Student: The target is a translation elongation factor-like protein: MGFWAKLFGRVSAEDRKTQEVGRVDTYFRKAGVVALKLNRKLEVGEEILVRGATTDFAQRVKSMQIEHEAVEAARRGAEVGIKVRYRCRPGDRVFRILPA

The starting design is a 94-residue minibinder: NKGLSPEERERYAKVIAEIVREVAKRKLSSLEFNNLAVDALFKYGVDDPRKAQRIASRLTSVYEEEFKVPDADPEELEREKERVIREFEEAKRQ

How does it sit?

Tutor: Binder helices 1 and 3 meet a hydrophobic face formed by target F3, W4, L7, F8 and V11. Helix 3 also makes salt bridges, and helix 4 rests against target R85 and Y86. These structures and all binding effects are computed, not measured, and may be mistaken. Residues are the binder's unless I say target.

Student: Does the first trial, V62Q, damage the interface?

Tutor: No, binding is predicted to hold. Glutamine gains a hydrogen bond to target R10 but loses valine's contact with target F3, perhaps an even trade. The starting design remains our baseline, the best so far.

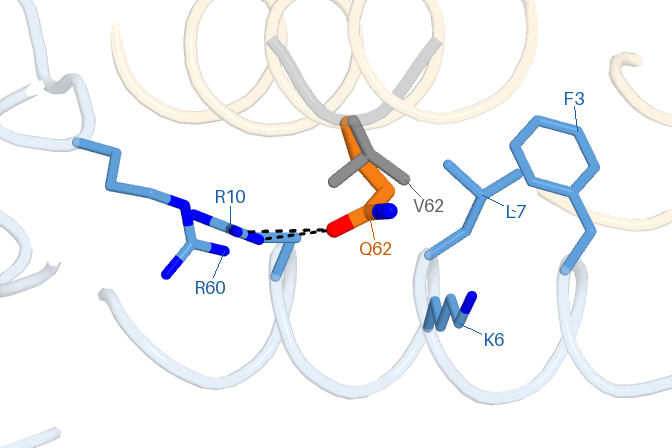
V62Q beside target F3, K6, L7 and R10, with the old side chain gray, the new orange and target residues blue. Here and below, any dashes link polar atoms that lie close in one sampled model; the discussion ignores those that don't recur across predictions.

Student: I only have budget for improvements. Does K81F qualify?

Tutor: It doesn't; predicted binding drops sharply. K81 lies against target Y86, and with phenylalanine no reliable pose emerges. The site may need a flexible, charged side chain.

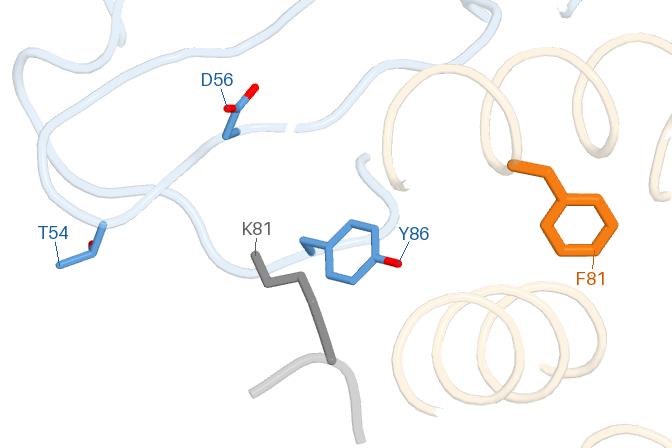
K81F overlaid on the earlier pose, near target T54, D56 and Y86.

Student: Is binding better after R54E with E65D?

Tutor: No, it's predicted to be worse. R54 forms salt bridges with target E14 and D56, and E65 with target R60. The new pose is uncertain, but E54 could repel those acids, and the shorter D65 might not reach its partner.

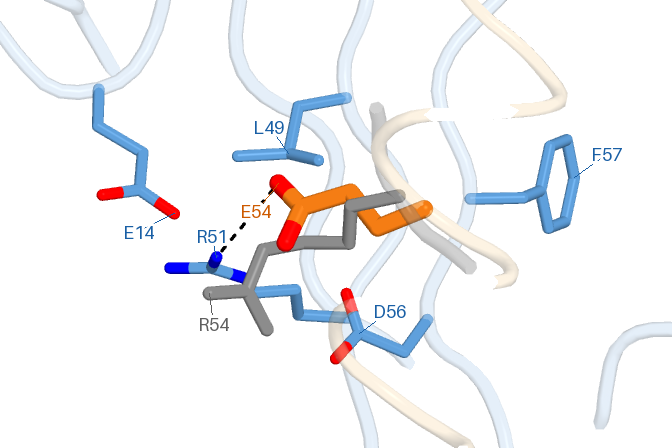
R54E near target E14, R51 and D56.

Student: Does the S57N, P74W variant hold on more tightly?

Tutor: Seemingly not; its modelled grip loosens. S57 hydrogen-bonds to the backbone of target A58, and P74 touches target R85. Either larger replacement might crowd its site, though the variant can't be placed reliably.

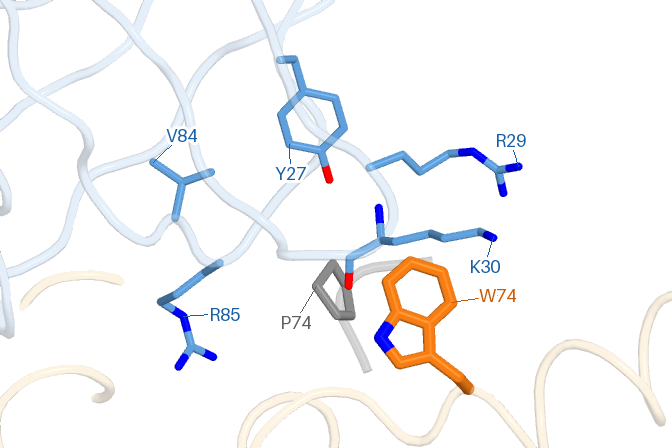
P74W overlaid on the earlier pose, near target Y27, R29 and R85.

Student: Do R9L and V20W harm the interface?

Tutor: Yes, binding is expected to suffer. R9 contacts target F8, and V20 target F3. The new contacts are unclear; tryptophan may be too bulky, but either change could be responsible.

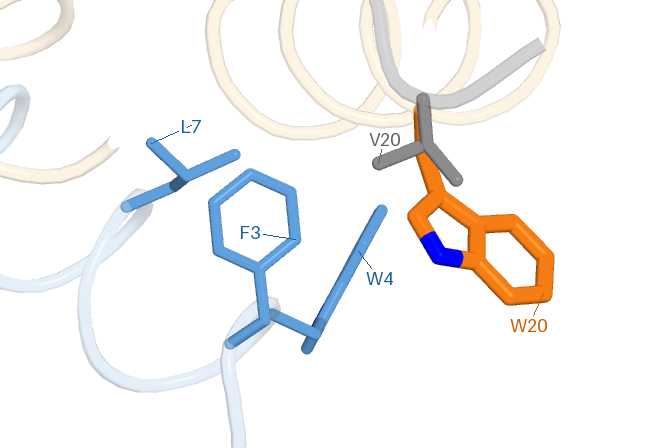
V20W near target F3, W4 and L7.

Student: Does S57Q with L77I earn a place in my budget?

Tutor: It doesn't; predicted binding goes down, with no dependable pose. Glutamine may overshoot serine's bond to target A58, or branched isoleucine may fit target Y86 less well than leucine.

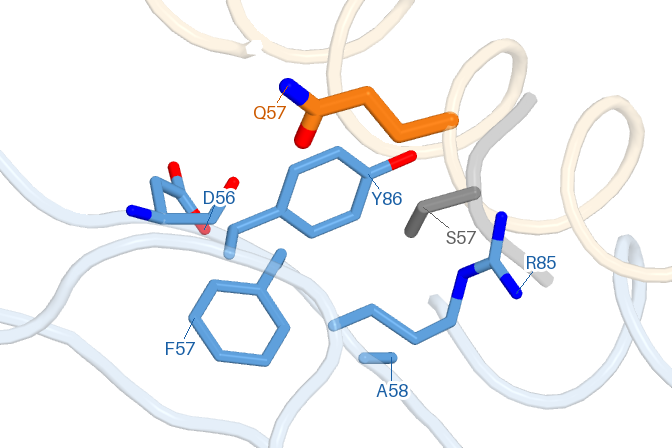
S57Q near target F57, A58 and Y86.

Student: Is binding better after L59G, or not?

Tutor: It's worse in the prediction, and the pose is unresolved. Glycine removes the side chain that meets target L7 and V11, probably leaving a gap and weakening helix 3.

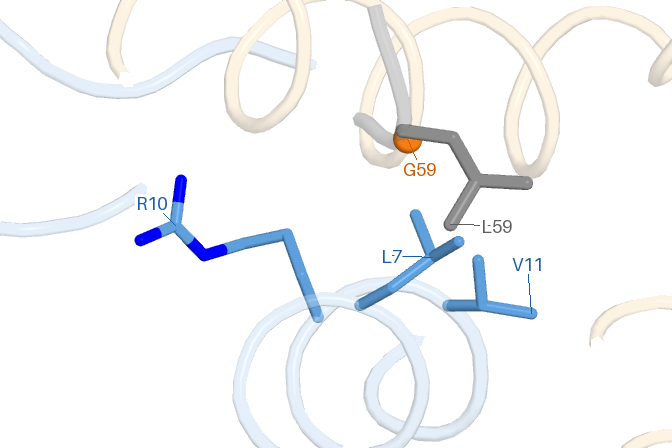
L59G near target L7, R10 and V11.

Student: Does E64Q give a tighter hold?

Tutor: Yes, the modelled grip is far tighter. Salt bridges to target K62 and R85 give way to a hydrogen bond with the latter. Elsewhere, N34 gains a hydrogen bond to target Y86 and R50 one to the backbone of target A53, while E65 loses its bridge. A neutral amide may be easier to bury, letting the interface settle differently. This becomes the baseline.

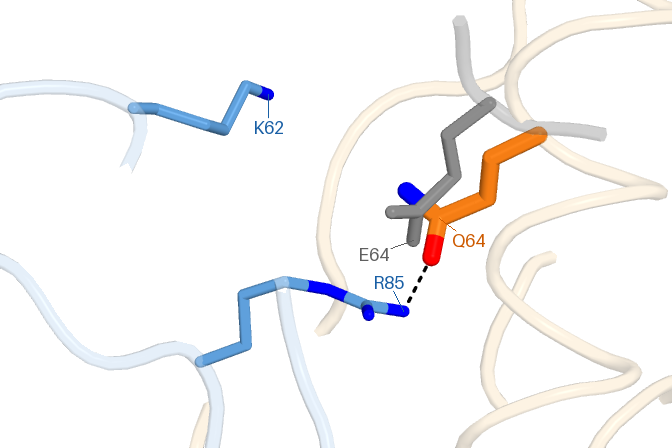
E64Q near target K62 and R85.

Student: Would K2L with L59F damage the interface?

Tutor: Yes, predicted binding suffers badly, leaving no clear pose. K2 only grazes target D15, while L59 sits against target L7 and V11. Phenylalanine might crowd them, but this trial can't separate the changes.

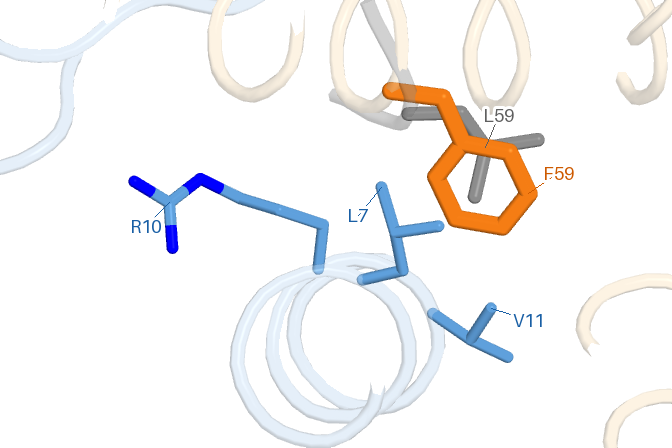
L59F near target L7, R10 and V11.

Student: Does K2L alone qualify as an improvement?

Tutor: It doesn't; computed binding falls steeply, again without a trustworthy pose. So K2L could account for the previous loss, though lysine's faint contact with target D15 doesn't explain why.

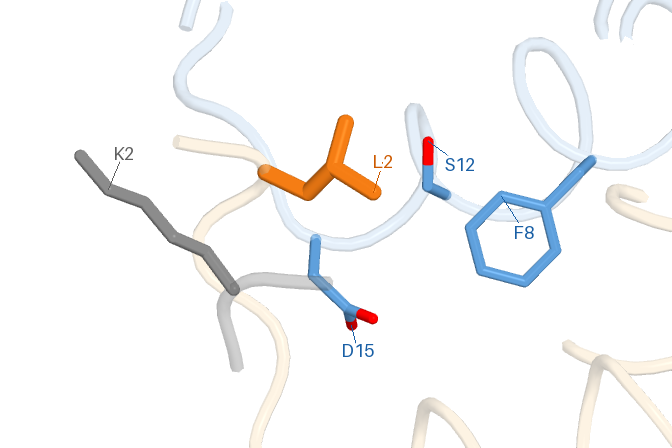
K2L near target F8, S12 and D15.

Student: Is binding better after S61P and Q64D?

Tutor: No, it's predicted to be much worse. Both original residues hydrogen-bond to target R85. Proline merely touches it, aspartate forms a salt bridge, and R50 loses contact with target A53 and D56. Proline may distort helix 3, and restoring an acid at 64 may also cost something.

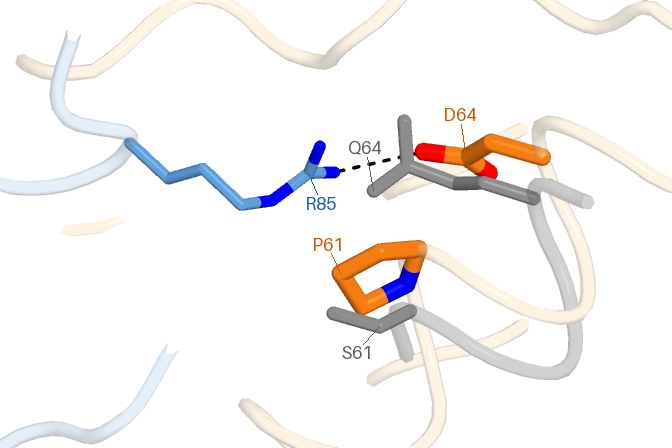
S61P and Q64D beside target R85.

Student: Does the N1I, L59D variant grip more tightly?

Tutor: Seemingly not; its predicted grip loosens greatly, and its placement is uncertain. N1 contacts target F8 and S12. Aspartate at 59 would put a charge against hydrophobic target L7 and V11, a plausible cause, though N1I may contribute.

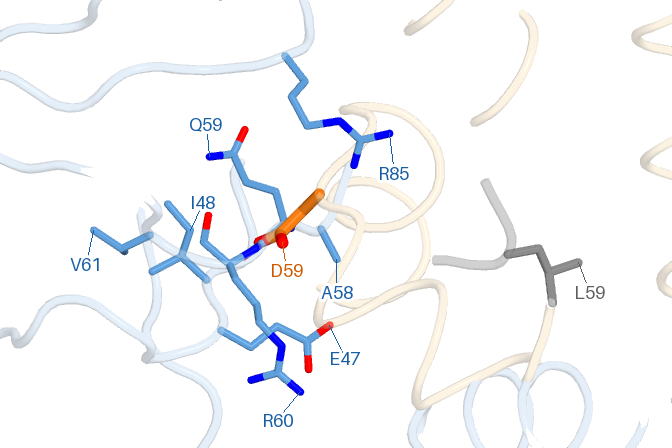
L59D overlaid on the earlier pose, with target E47, A58, R60 and R85.

Student: Do I16V and R58Y hurt the interface?

Tutor: Yes, binding is expected to suffer. V16 keeps isoleucine's contacts with target W4, L7 and F8. Y58 still touches target R10 and A58 but lacks arginine's salt bridges to target E14 and E47, which seems the likelier cost.

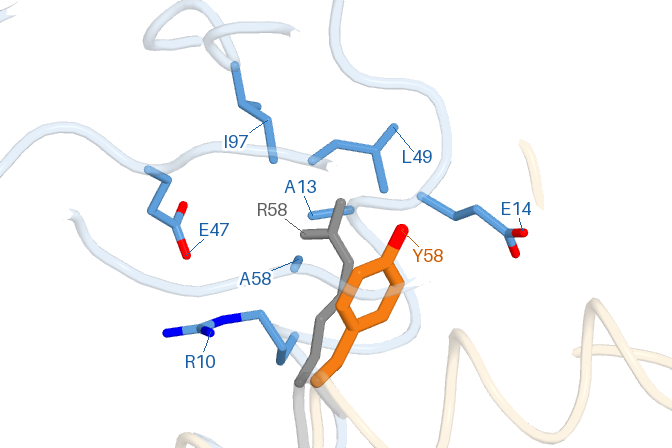
R58Y near target R10, E14, E47 and A58.

Student: Is V20F with S57E worth my budget?

Tutor: It isn't; predicted binding plunges, and no convincing pose appears. V20 meets target F3, while S57 fits against target F57, A58 and Y86. Both replacements add bulk, and glutamate might also repel target D56.

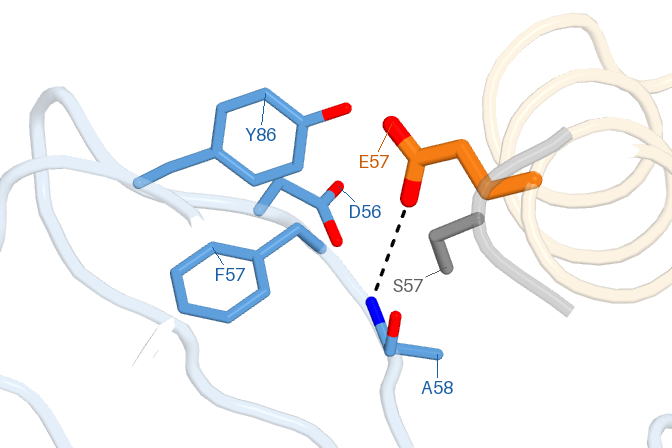
S57E near target D56, F57, A58 and Y86.

Student: Does binding improve with R9K and V62F?

Tutor: No, it's computed to be worse. K9 still touches target F8, and F62 keeps valine's partners, target F3, K6, L7 and R10. However, E66 loses its salt bridge to target K6, possibly displaced by the larger ring.

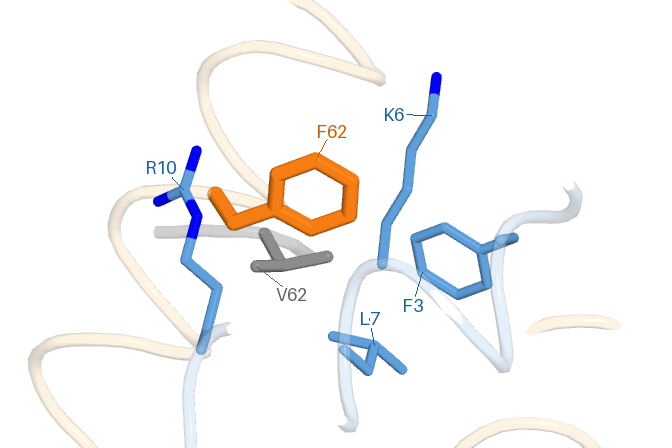
V62F among target F3, K6, L7 and R10.

Student: Does the Q53F, L77N variant hold on more tightly?

Tutor: Yes, in the prediction. N77 keeps leucine's contact with target Y86 and adds a hydrogen bond to the backbone of target R85. Position 53 goes from brushing target D56 to brushing target Y86. The amide's new bond may explain the gain, but neither change is isolated. Both join the baseline.

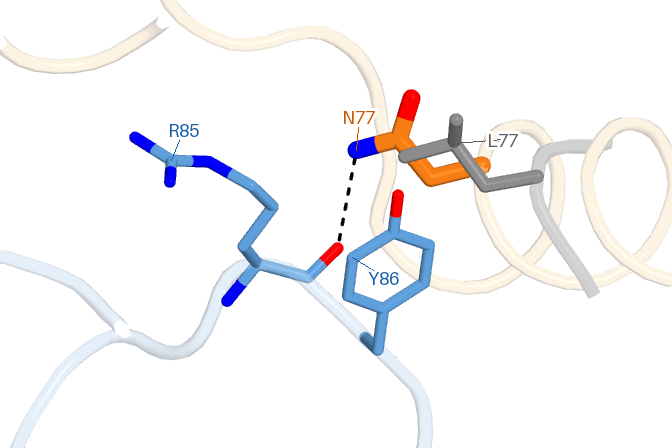
L77N beside target R85 and Y86.

Student: On this baseline, does K2L with L59F damage the interface?

Tutor: Yes, predicted binding suffers. L2 skims target S12 and R16, where lysine has no steady contact. F59 reaches beyond target L7 to target R10 and V11, but R50 loses hydrogen bonds to the backbone of target G52 and T55. The extra bulk may shift helix 3.

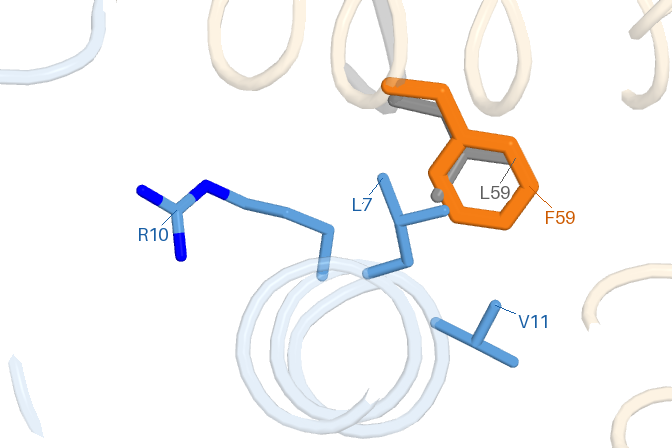
L59F beside target L7, R10 and V11.

Student: Does K2L with K68G qualify for my budget?

Tutor: It doesn't; predicted binding is about flat, so neither is kept. Neither lysine has a steady target partner, nor does G68, and L2 just grazes target S12. The effect of K2L apparently depends on the surrounding sequence.

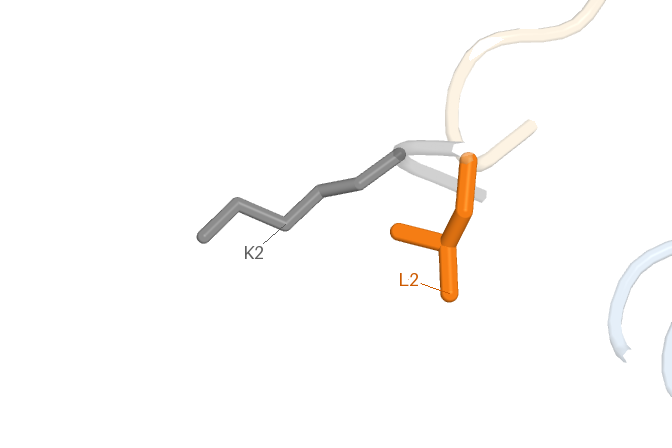
K2L, with no target residue close enough to draw.

Student: Is binding better after D47S and P70E, or not?

Tutor: Better, by the prediction, and both are kept. Position 47 has no steady target contact before or after. E70, unlike proline, lightly touches target K62, and nearby D71 gains contact with target R85. An acid may suit this basic patch, but such light contacts don't settle the cause.

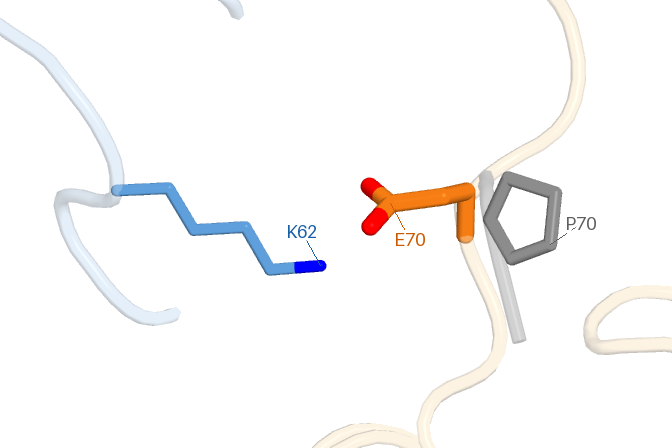
P70E near target K62.

Student: Which design is best overall?

Tutor: The one carrying D47S, Q53F, E64Q, P70E and L77N, predicted to bind far better than the start: NKGLSPEERERYAKVIAEIVREVAKRKLSSLEFNNLAVDALFKYGVSDPRKAFRIASRLTSVYQEEFKVEDADPEENEREKERVIREFEEAKRQ

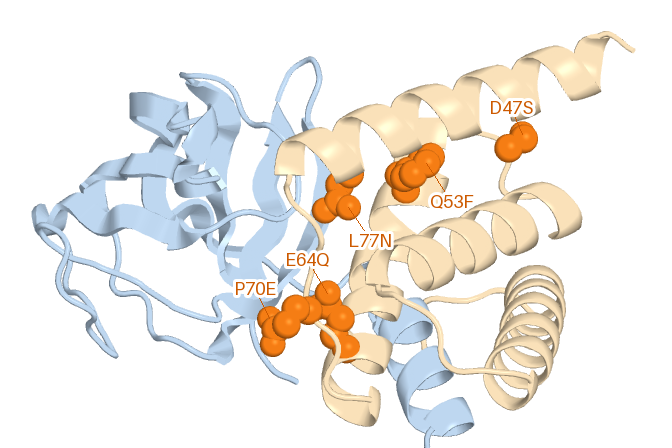
The final complex, with the target pale blue, the binder pale orange and side chains that differ from the start as orange spheres.

Student: What does this target want from a binder?

Tutor: The predictions favor moderately sized hydrophobic side chains, I16, V20, L59 and V62, against the target's F3 to V11 helix. They favor arginines at 54 and 58 facing target E14, E47 and D56, and a small serine at 57 bonding to the target backbone. Around target R85 and Y86, they favor neutral hydrogen-bonding residues, S61, Q64 and N77, with lysine kept at 81. Q64 has the clearest support, since many other changes come in pairs.

They disfavor aromatics at 20, 59, 62 and 81, larger residues at 57, glycine or an acid at 59, proline at 61, and losing either arginine. Even a loop position with little contact, such as 2, calls for care.